# Fitting a nanobody to a RelE family toxin

How does a binder grip a surface made largely of loops and short stretches of strand, where a few greasy side chains lie among many polar and charged ones? Covering the nonpolar groups sheds water favorably, but any polar group buried along the way needs a new partner. Our target poses this problem. It is a RelE family toxin of a type II toxin-antitoxin system from an uncultured Methanobrevibacter species, and our binder is a nanobody. All structures and binding outcomes here are computed predictions, not measurements.

Target sequence: MTSKSSNRIFVSKEYRGFLDELKLSNPKLYERLCDKIREIRSNPFKSKFKNLKNTDGYRRARLGKFRIVYFVEGNKILITRIGLRSHVYKKDYTVNNFTINESY

Starting nanobody: QVQLVESGGRLVQTGGSLRLSCAASGDTFSITYMGWFRQAPGKEREFVAAISRDGGRIYYADSVAGRFTISRDNAKNTVALQMNSLKPEDTAIYYCAALAYYSRRGPVDYWGQGTQVTVSS

Predicted complex (target, then binder):
């Protein structure tokens, strides 16, 4: 597998607070979510990361009952939702709606 | 709108090689990735390979890594899949796919109609 630059993970501001809080309250689950996010970073097109039903271009990864919904744009992987149910988010995806997530 | 047309699928022998091609037309400026998926009878569609617009990011499924090579010609809006060391388990309909991004709509997947690859033992 060849790459000229690293993929960057962005998390919507809506869910950044969720991740920060989870790190403190349930660090074991937080580590599992970070591991899944790193798996997405390594190959966001893996067959196990299916397209989100009734959407176009959004994908999801599973961790137990949780789903991580994201899409790919160039070298960016933009996580739009982390939760028990997945919905299409047709929002403005500017940098102002996301923060960089340094978790692996 | 983006239209994708695959070509090159045929019957080949185990150990053989085959090159698939896909041409994109329409609103191609919004395409950020092109790639290939495949679906064997009775199985779910699975990812094969993808390449970014600038060619700087390339991904392969583990099952094809080292045997298949994806390449892209942005001047012709084409993507190709060179398949070497073919195995019977590579038998499938191969679909060209494109991922586009639109500032108001967000991400959009486009799919071709597929081309049949059959690898005989």
């Amino acid at each position: 597998m060849t790459s000229k630059s690293s993929n960057r993970i962005f998390v919507s501001k809506e869910y950044r607070g969720f991740l920060d809080e989870l790190k403190l309250s349930n660090p074991k689950l937080y580590e599992r979510l970070c591991d899944k996010i790193r798996e997405i970073r390594s190959n966001p097109f893996k067959s196990k990361f299916k397209n989100l039903k009734n959407t176009d271009g959004y994908r999801r990864a599973r961790l137990g009952k949780f789903r991580i919904v994201y899409f790919v744009e160039g070298n960016k992987i933009l996580i739009t939702r982390i939760g028990l149910r997945s919905h299409v988010y047709k929002k403005d995806y500017t940098v102002n709606n996301f923060t960089i997530n340094e978790s692996y | 709108q983006v239209q994708l047309v695959e070509s090159g699928g045929r019957l080949v022998q185990t150990g053989g090689s085959l090159r698939l091609s896909c041409a994109a037309s329409g609103d191609t400026f919004s395409i950020t990735y092109m790639g290939w998926f495949r679906q064997a009878p009775g199985k779910e569609r699975e990812f094969v390979a993808a390449i970014s617009r600038d060619g700087g990011r390339i991904y392969y499924a583990d099952s094809v890594a080292g045997r298949f090579t994806i390449s892209r010609d942005n001047a012709k809006n084409t993507v190709a899949l060179q398949m070497n060391s073919l195995k019977p388990e590579d038998t499938a309909i191969y679909y060209c796919a494109a991922l586009a991004y639109y500032s108001r709509r967000g991400p959009v997947d486009y799919w071709g109609q597929g081309t049949q690859v059959t690898v005989s033992s």

Numbering runs sequentially along each chain and follows no antibody scheme. At the outset, the binder's Tyr33, Phe47, Ala50 and Tyr59 gather around target Phe45, while its third binding loop, CDR3, lies across target Asp56, Gly57, Tyr58 and Phe71. Each step mutates the current lead, the best design so far, and is compared with it.

## Step 1: Tyr33→Phe/Gly106→His

Should Tyr33→Phe/Gly106→His be made, predicted recognition of the target deteriorates sharply. Tyr33, in CDR1, rests against target Phe45, Val72 and Gly74 and hydrogen-bonds to the Gly74 backbone. Phenylalanine lacks the hydroxyl for that bond, while histidine adds bulk to CDR3 where glycine only grazes target Tyr93. The variant cannot be placed reliably, and either mutation could be responsible. We keep the starting design.

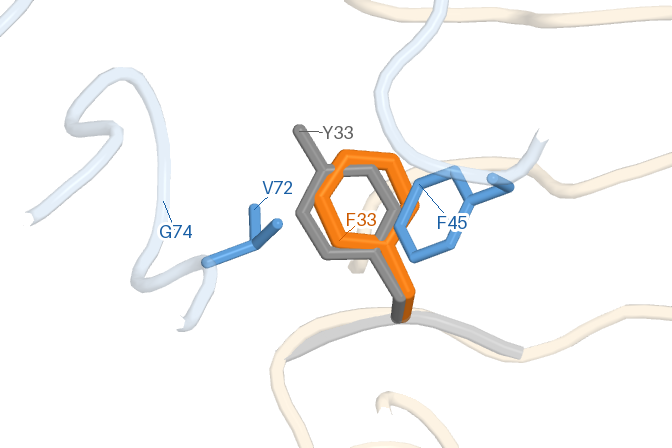
Tyr33→Phe laid onto the earlier pose, with the old side chain in gray, the new one in orange and target Phe45, Val72 and Gly74 in blue. Throughout, dashed lines are the polar contacts of just the one model drawn; the discussion ignores those that don't recur across predictions.

## Step 2: Tyr33→Phe/Arg57→Glu

A note on Tyr33→Phe/Arg57→Glu: predicted binding falls steeply. Arg57, in CDR2, hydrogen-bonds to target Asn7 and leans on target Asn75; glutamate shortens it and reverses its charge. Again no dependable pose emerges, and the lead stands. Phe33 is the common suspect, though it has not been tested alone.

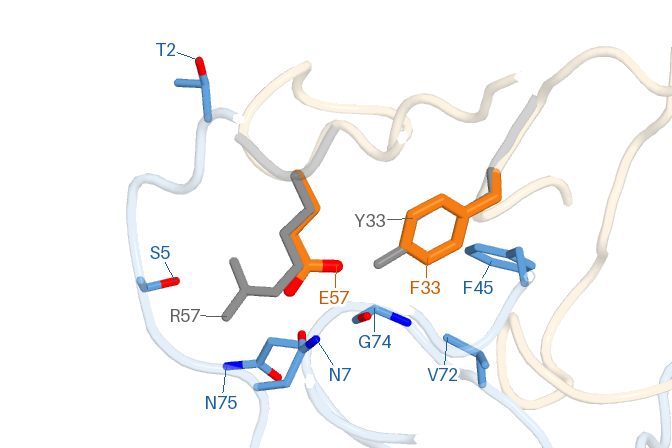
Tyr33→Phe/Arg57→Glu laid onto the earlier pose, near target Asn7, Phe45, Gly74 and Asn75.

## Step 3: Tyr33→Trp

Introducing Tyr33→Trp lowers the predicted affinity and leaves the pose uncertain. This single mutation shows that aromatic character is not enough. Tyrosine probably offers both the right size for target Phe45 and Val72 and a donor positioned for the target's Gly74 backbone. Tyr33 stays.

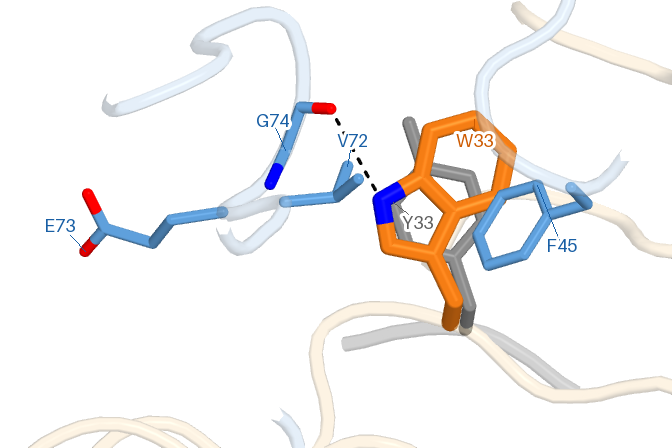
Tyr33→Trp beside target Phe45, Val72, Glu73 and Gly74.

## Step 4: Val108→Ile

Val108→Ile is predicted to be affinity-enhancing. Valine in CDR3 sits against target Asp56, whereas isoleucine merely brushes target Thr55 and Gly57. The gains appear nearby: the binder's Pro107 and Asp109 form backbone-to-backbone hydrogen bonds with target Gly57 and Thr55, respectively, and its Tyr101 reaches target Val95. The extra carbon may help by reseating the loop. This variant becomes the current lead.

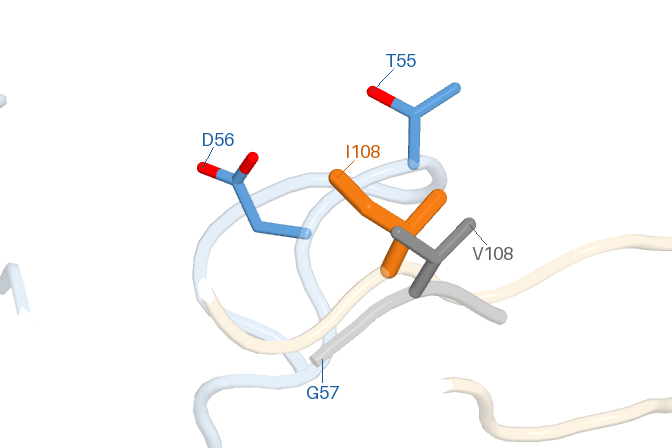
Val108→Ile beside target Thr55, Asp56 and Gly57.

## Step 5: Arg57→Tyr/Pro107→Ile/Ile108→Val

Arg57→Tyr/Pro107→Ile/Ile108→Val merits a look because it severely impairs predicted binding. In the lead, Arg57 hydrogen-bonds to target Ser5 and Asn7, and Pro107 lies against target Gly57, Tyr58 and Phe71. The variant replaces both and undoes the previous gain. With no trustworthy pose, we cannot apportion the damage, and the lead is retained.

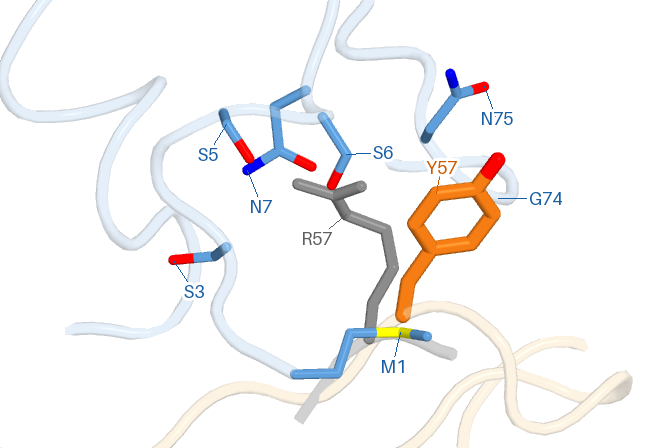
Arg57→Tyr near target Ser5, Ser6, Asn7 and Asn75.

## Step 6: Arg57→Asn/Ser103→Arg

If Arg57→Asn/Ser103→Arg is made, modelled recognition worsens. The shorter Asn57 trades arginine's several contacts for a hydrogen bond to target Ser6. Position 103, in CDR3, has no lasting contact as either residue. Despite some added packing elsewhere, the loop loses its backbone bonds to target Thr55 and Gly57, which may explain the decline. The pair is dropped.

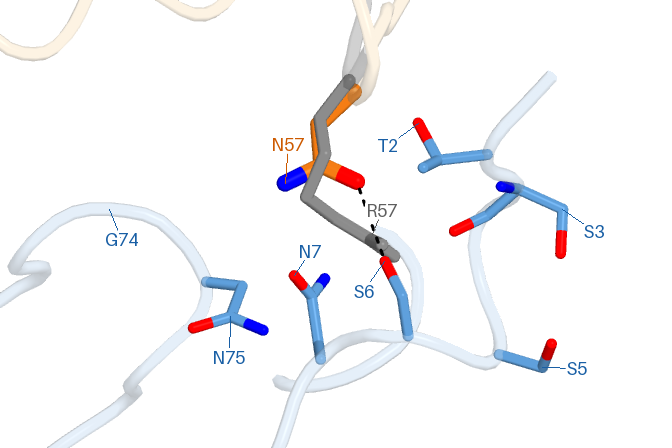
Arg57→Asn near target Ser5, Ser6, Asn7 and Asn75.

## Step 7: Arg57→Asn/Asp109→Trp

For Arg57→Asn/Asp109→Trp, predicted binding goes up. Asn57 again bonds to target Ser6. In CDR3, Trp109 gives up aspartate's salt bridge with target Arg59 but preserves hydrogen bonds to target Asn51 and the Thr55 backbone. It also reaches target Phe45, as does the binder's Leu99. Covering that ring more fully plausibly outweighs the lost charge pair, although tryptophan is not tested alone. Both mutations enter the current lead.

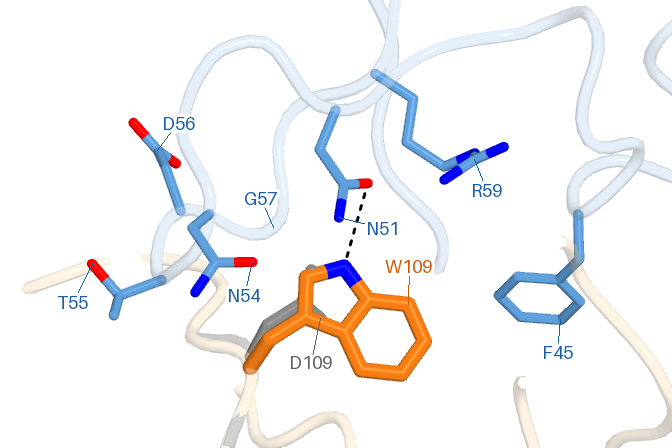
Asp109→Trp among target Phe45, Asn51, Thr55 and Arg59.

## Step 8: Pro107→Gly

Putting Pro107→Gly into the binder greatly reduces its computed affinity. Glycine makes backbone bonds to target Asp56 and Gly57, but proline's packing against target Gly57, Tyr58 and Phe71 disappears. In this background, the extra hydrogen bonding, including a bond from binder Asn57 to target Asn7, apparently cannot repay the lost packing and added flexibility. The lead is unchanged.

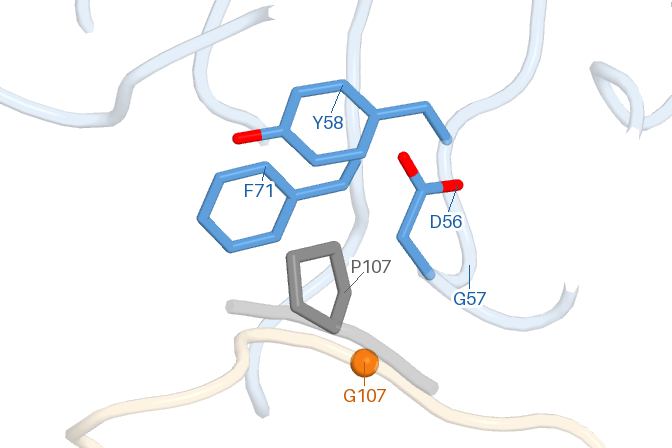
Pro107→Gly beside target Asp56, Gly57, Tyr58 and Phe71.

## Step 9: Ser103→Arg/Pro107→Gly

Ser103→Arg/Pro107→Gly is classed as strongly affinity-reducing in the prediction. Gly107 makes the same exchange of packing for backbone bonding. Ser103 only skims target Tyr93, and arginine finds no stable partner, so it offers no visible compensation. Neither mutation is adopted here.

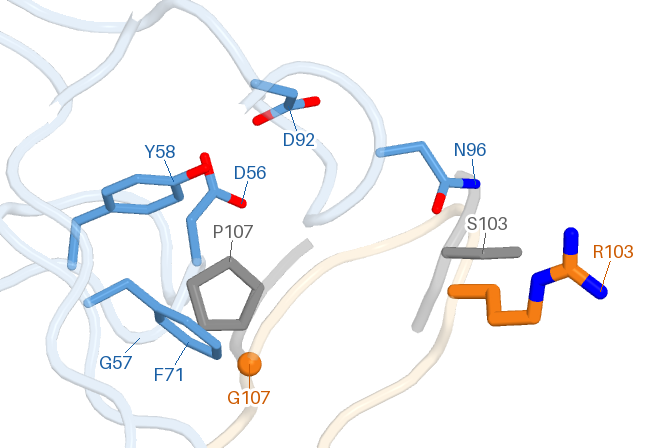
Ser103→Arg/Pro107→Gly, with target Gly57, Tyr58, Phe71, Asp92 and Asn96.

## Step 10: Thr32→Asp/Tyr102→Ser/Pro107→Gly

Thr32→Asp/Tyr102→Ser/Pro107→Gly deserves a look because it improves predicted binding. In CDR1, Asp32 turns a glancing contact into a hydrogen bond with the target's Gly74 backbone. Position 102, in CDR3, holds no steady contact before or after. Gly107 keeps the backbone bond to target Gly57 without proline's packing, and binder Tyr101 leaves target Phe71. Meanwhile, binder Asn57 gains target Ser5, and framework Tyr60 gains target Met1 and Ser3.

Glycine's effect therefore depends on its company. A small reseating toward the target's N-terminus may be at work, but we cannot separate the roles of Asp32 and Ser102. All three mutations pass into the current lead.

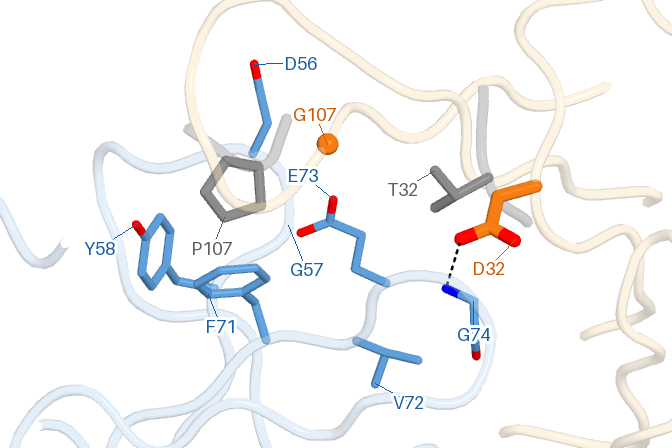
Thr32→Asp/Pro107→Gly, with target Gly57, Tyr58, Phe71 and Gly74.

## Step 11: Asn57→Arg/Ile108→Val

Should Asn57→Arg/Ile108→Val be made, recognition is expected to deteriorate. Asn57 now bonds to the backbone of target Ser6 and Asn7; arginine only packs against target Ser5 and Asn75. Neighboring Ile58 and Tyr59 of the binder lose target Lys4 and Ser5, respectively, and Val108 lets go of target Asp56. Both regions seem to loosen, so we keep the lead.

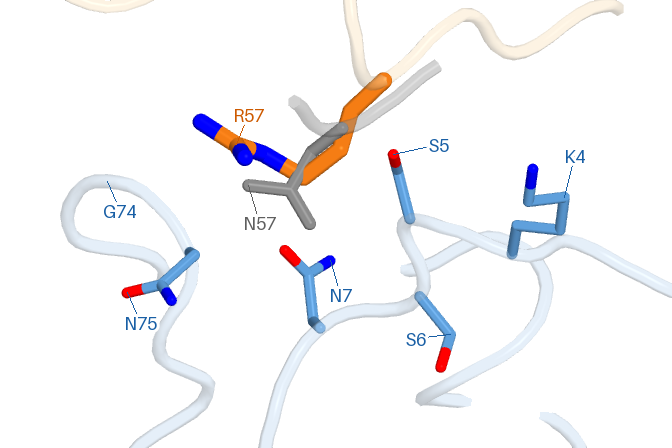
Asn57→Arg near target Lys4, Ser5, Ser6, Asn7 and Asn75.

## Step 12: Asn57→Arg/Gly107→Pro/Trp109→Asp

With Asn57→Arg/Gly107→Pro/Trp109→Asp, computed binding drops a long way. The pose shifts. Pro107 recovers its packing and Asp109 its salt bridge to target Arg59, but position 109 no longer covers target Phe45. Arg57 touches only target Asn75, and the contacts with target Lys4 and Ser5 vanish again. Restoring old contacts appears to come at the expense of newer ones, and the lead stands.

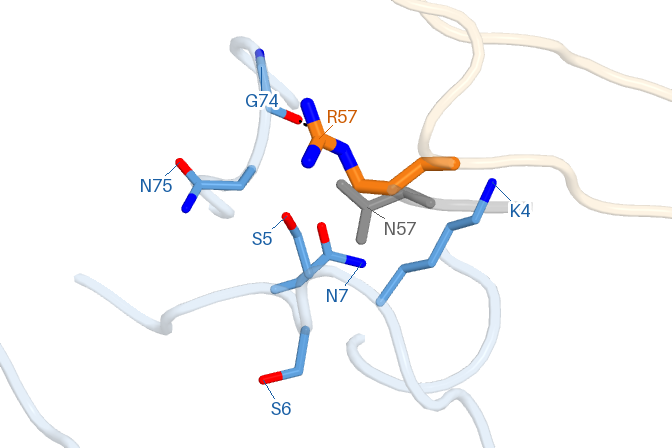
Asn57→Arg, with target Lys4, Ser5, Asn7 and Asn75.

## Step 13: Gly55→Gln/Ile58→Tyr

Introducing Gly55→Gln/Ile58→Tyr into CDR2 leaves predicted affinity about where it is. Gly55 scarcely reaches target Lys4, and glutamine finds no partner. Tyr58 preserves isoleucine's backbone bond to target Lys4 and spreads across target Met1 through Lys4. Gains here may be offset by losses, including the bond from binder Gly107 to target Gly57. The pair is not carried forward.

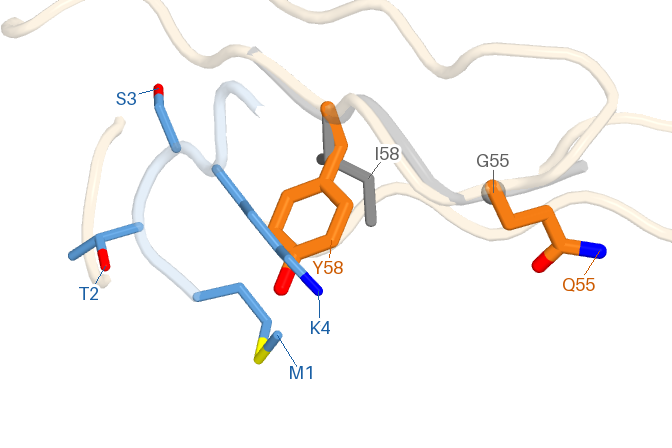
Gly55→Gln/Ile58→Tyr along target Met1, Thr2, Ser3 and Lys4.

## Step 14: Gly55→Ile/Tyr59→Trp/Gly106→Trp

The predicted verdict on Gly55→Ile/Tyr59→Trp/Gly106→Trp is strongly affinity-reducing. Tyr59, in CDR2, fits against target Ser5 and Ser42 through Phe45 and hydrogen-bonds to target Asn7. Tryptophan enlarges that ring and removes the hydroxyl, while two glycines at the contact's edge become bulky. Crowding is plausible, but no reliable pose is available to check it. The lead remains.

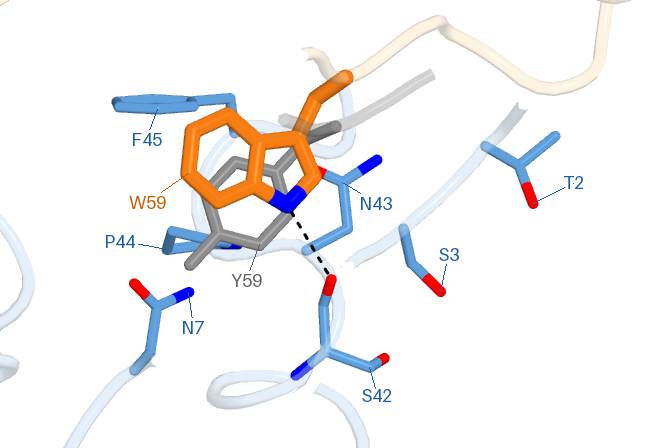
Tyr59→Trp near target Asn7, Ser42, Asn43, Pro44 and Phe45.

## Step 15: Ser30→Arg

Ser30→Arg is instructive because it scarcely moves predicted binding. Neither side chain at this CDR1 position holds a contact with the target, so the added charge probably just faces solvent. We retain serine.

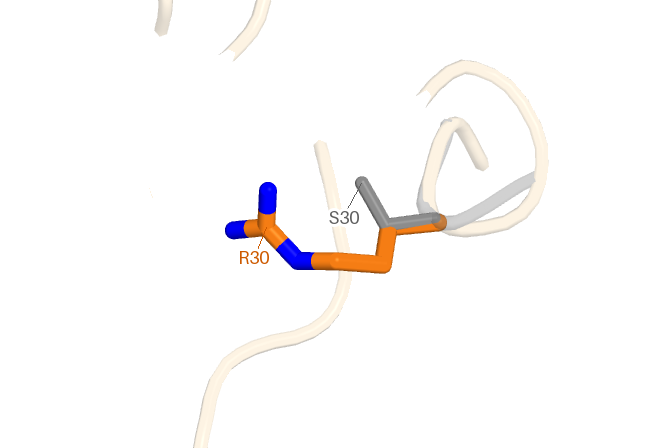
Ser30→Arg, with no target residue close enough to be drawn.

## Step 16: Ile58→Val/Gly106→Asp

If Ile58→Val/Gly106→Asp is made, predicted recognition deteriorates badly. Val58 loses both packing and backbone bonding with target Lys4, and binder Asn57 loses its bonds to target Ser6 and Asn7. Asp106 presses against target Asp56, bringing two negative charges together. Repulsion and a loosened CDR2 could each contribute, and both mutations are set aside.

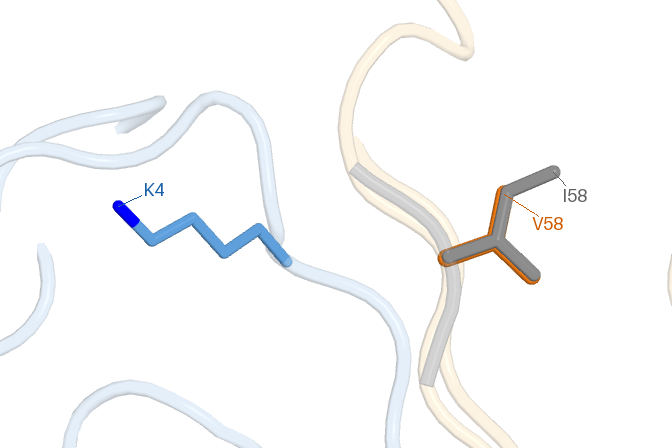
Ile58→Val beside target Lys4.

## Step 17: Gly106→Ala

A note on Gly106→Ala: predicted binding stays put. The new methyl turns a light touch on target Gly57, Tyr58 and Phe71 into packing, and binder Trp109 regains hydrogen bonds to target Asn51 and Thr55. The contacts do not explain why no benefit follows. Alanine is tolerated, but the lead keeps glycine.

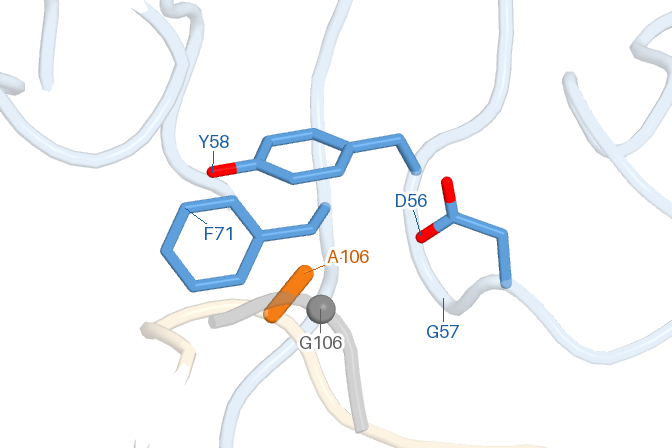
Gly106→Ala against target Asp56, Gly57, Tyr58 and Phe71.

## Step 18: Asp32→Gly/Tyr33→Gln/Tyr101→Phe

Introducing Asp32→Gly/Tyr33→Gln/Tyr101→Phe sharply lowers the expected affinity. It replaces both CDR1 residues that bond to target Gly74, removes a ring from beside target Phe45, and takes the hydroxyl from Tyr101, which rests on target Glu73. No convincing pose results. The loss fits an important role for Tyr33 without isolating it, and the lead holds.

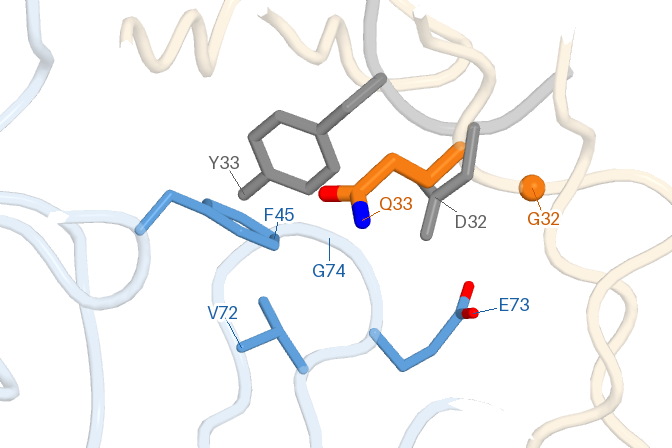
Asp32→Gly/Tyr33→Gln near target Phe45, Val72, Glu73 and Gly74.

## The resulting design

The best design is the lead from step 10, carrying Thr32→Asp/Arg57→Asn/Tyr102→Ser/Pro107→Gly/Val108→Ile/Asp109→Trp. Its interface is modelled with confidence, and it is predicted to bind far better than the starting nanobody.

Final nanobody: QVQLVESGGRLVQTGGSLRLSCAASGDTFSIDYMGWFRQAPGKEREFVAAISRDGGNIYYADSVAGRFTISRDNAKNTVALQMNSLKPEDTAIYYCAALAYSSRRGGIWYWGQGTQVTVSS

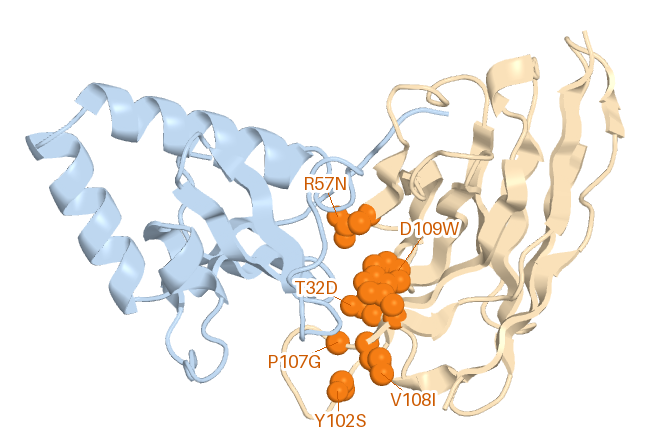
The final complex, with the target in pale blue, the binder in pale orange and the side chains that differ from the start as orange spheres.

## What this target wants

The predictions favor a nonpolar enclosure around target Phe45, built from the binder's Tyr33, Phe47, Ala50, Tyr59, Leu99 and Trp109. Tyrosine at 33 supplies both a ring and a bond to target Gly74, and every variant replacing it fares worse.

Around this center, they favor partners for the target's exposed backbone. The binder's Asp32 meets target Gly74, its compact, polar Asn57 meets target Ser6 and Asn7, and its Ile58 and Tyr60 follow the target's N-terminus. In CDR3, isoleucine is preferred to valine at 108, while Gly107 succeeds only alongside Asp32 and Ser102. Complementary charges complete the modelled interface, though they are not tested by mutation: binder Glu44, Arg104 and Arg105 pair with target Lys50, Asp56 and Glu73, respectively.

The predictions favor keeping position 106 small and uncharged, and they caution against enlarging Tyr59 or shortening Ile58, although those warnings come from combined mutations. Added charge with no partner, as at binder positions 30 and 103, shows no predicted benefit.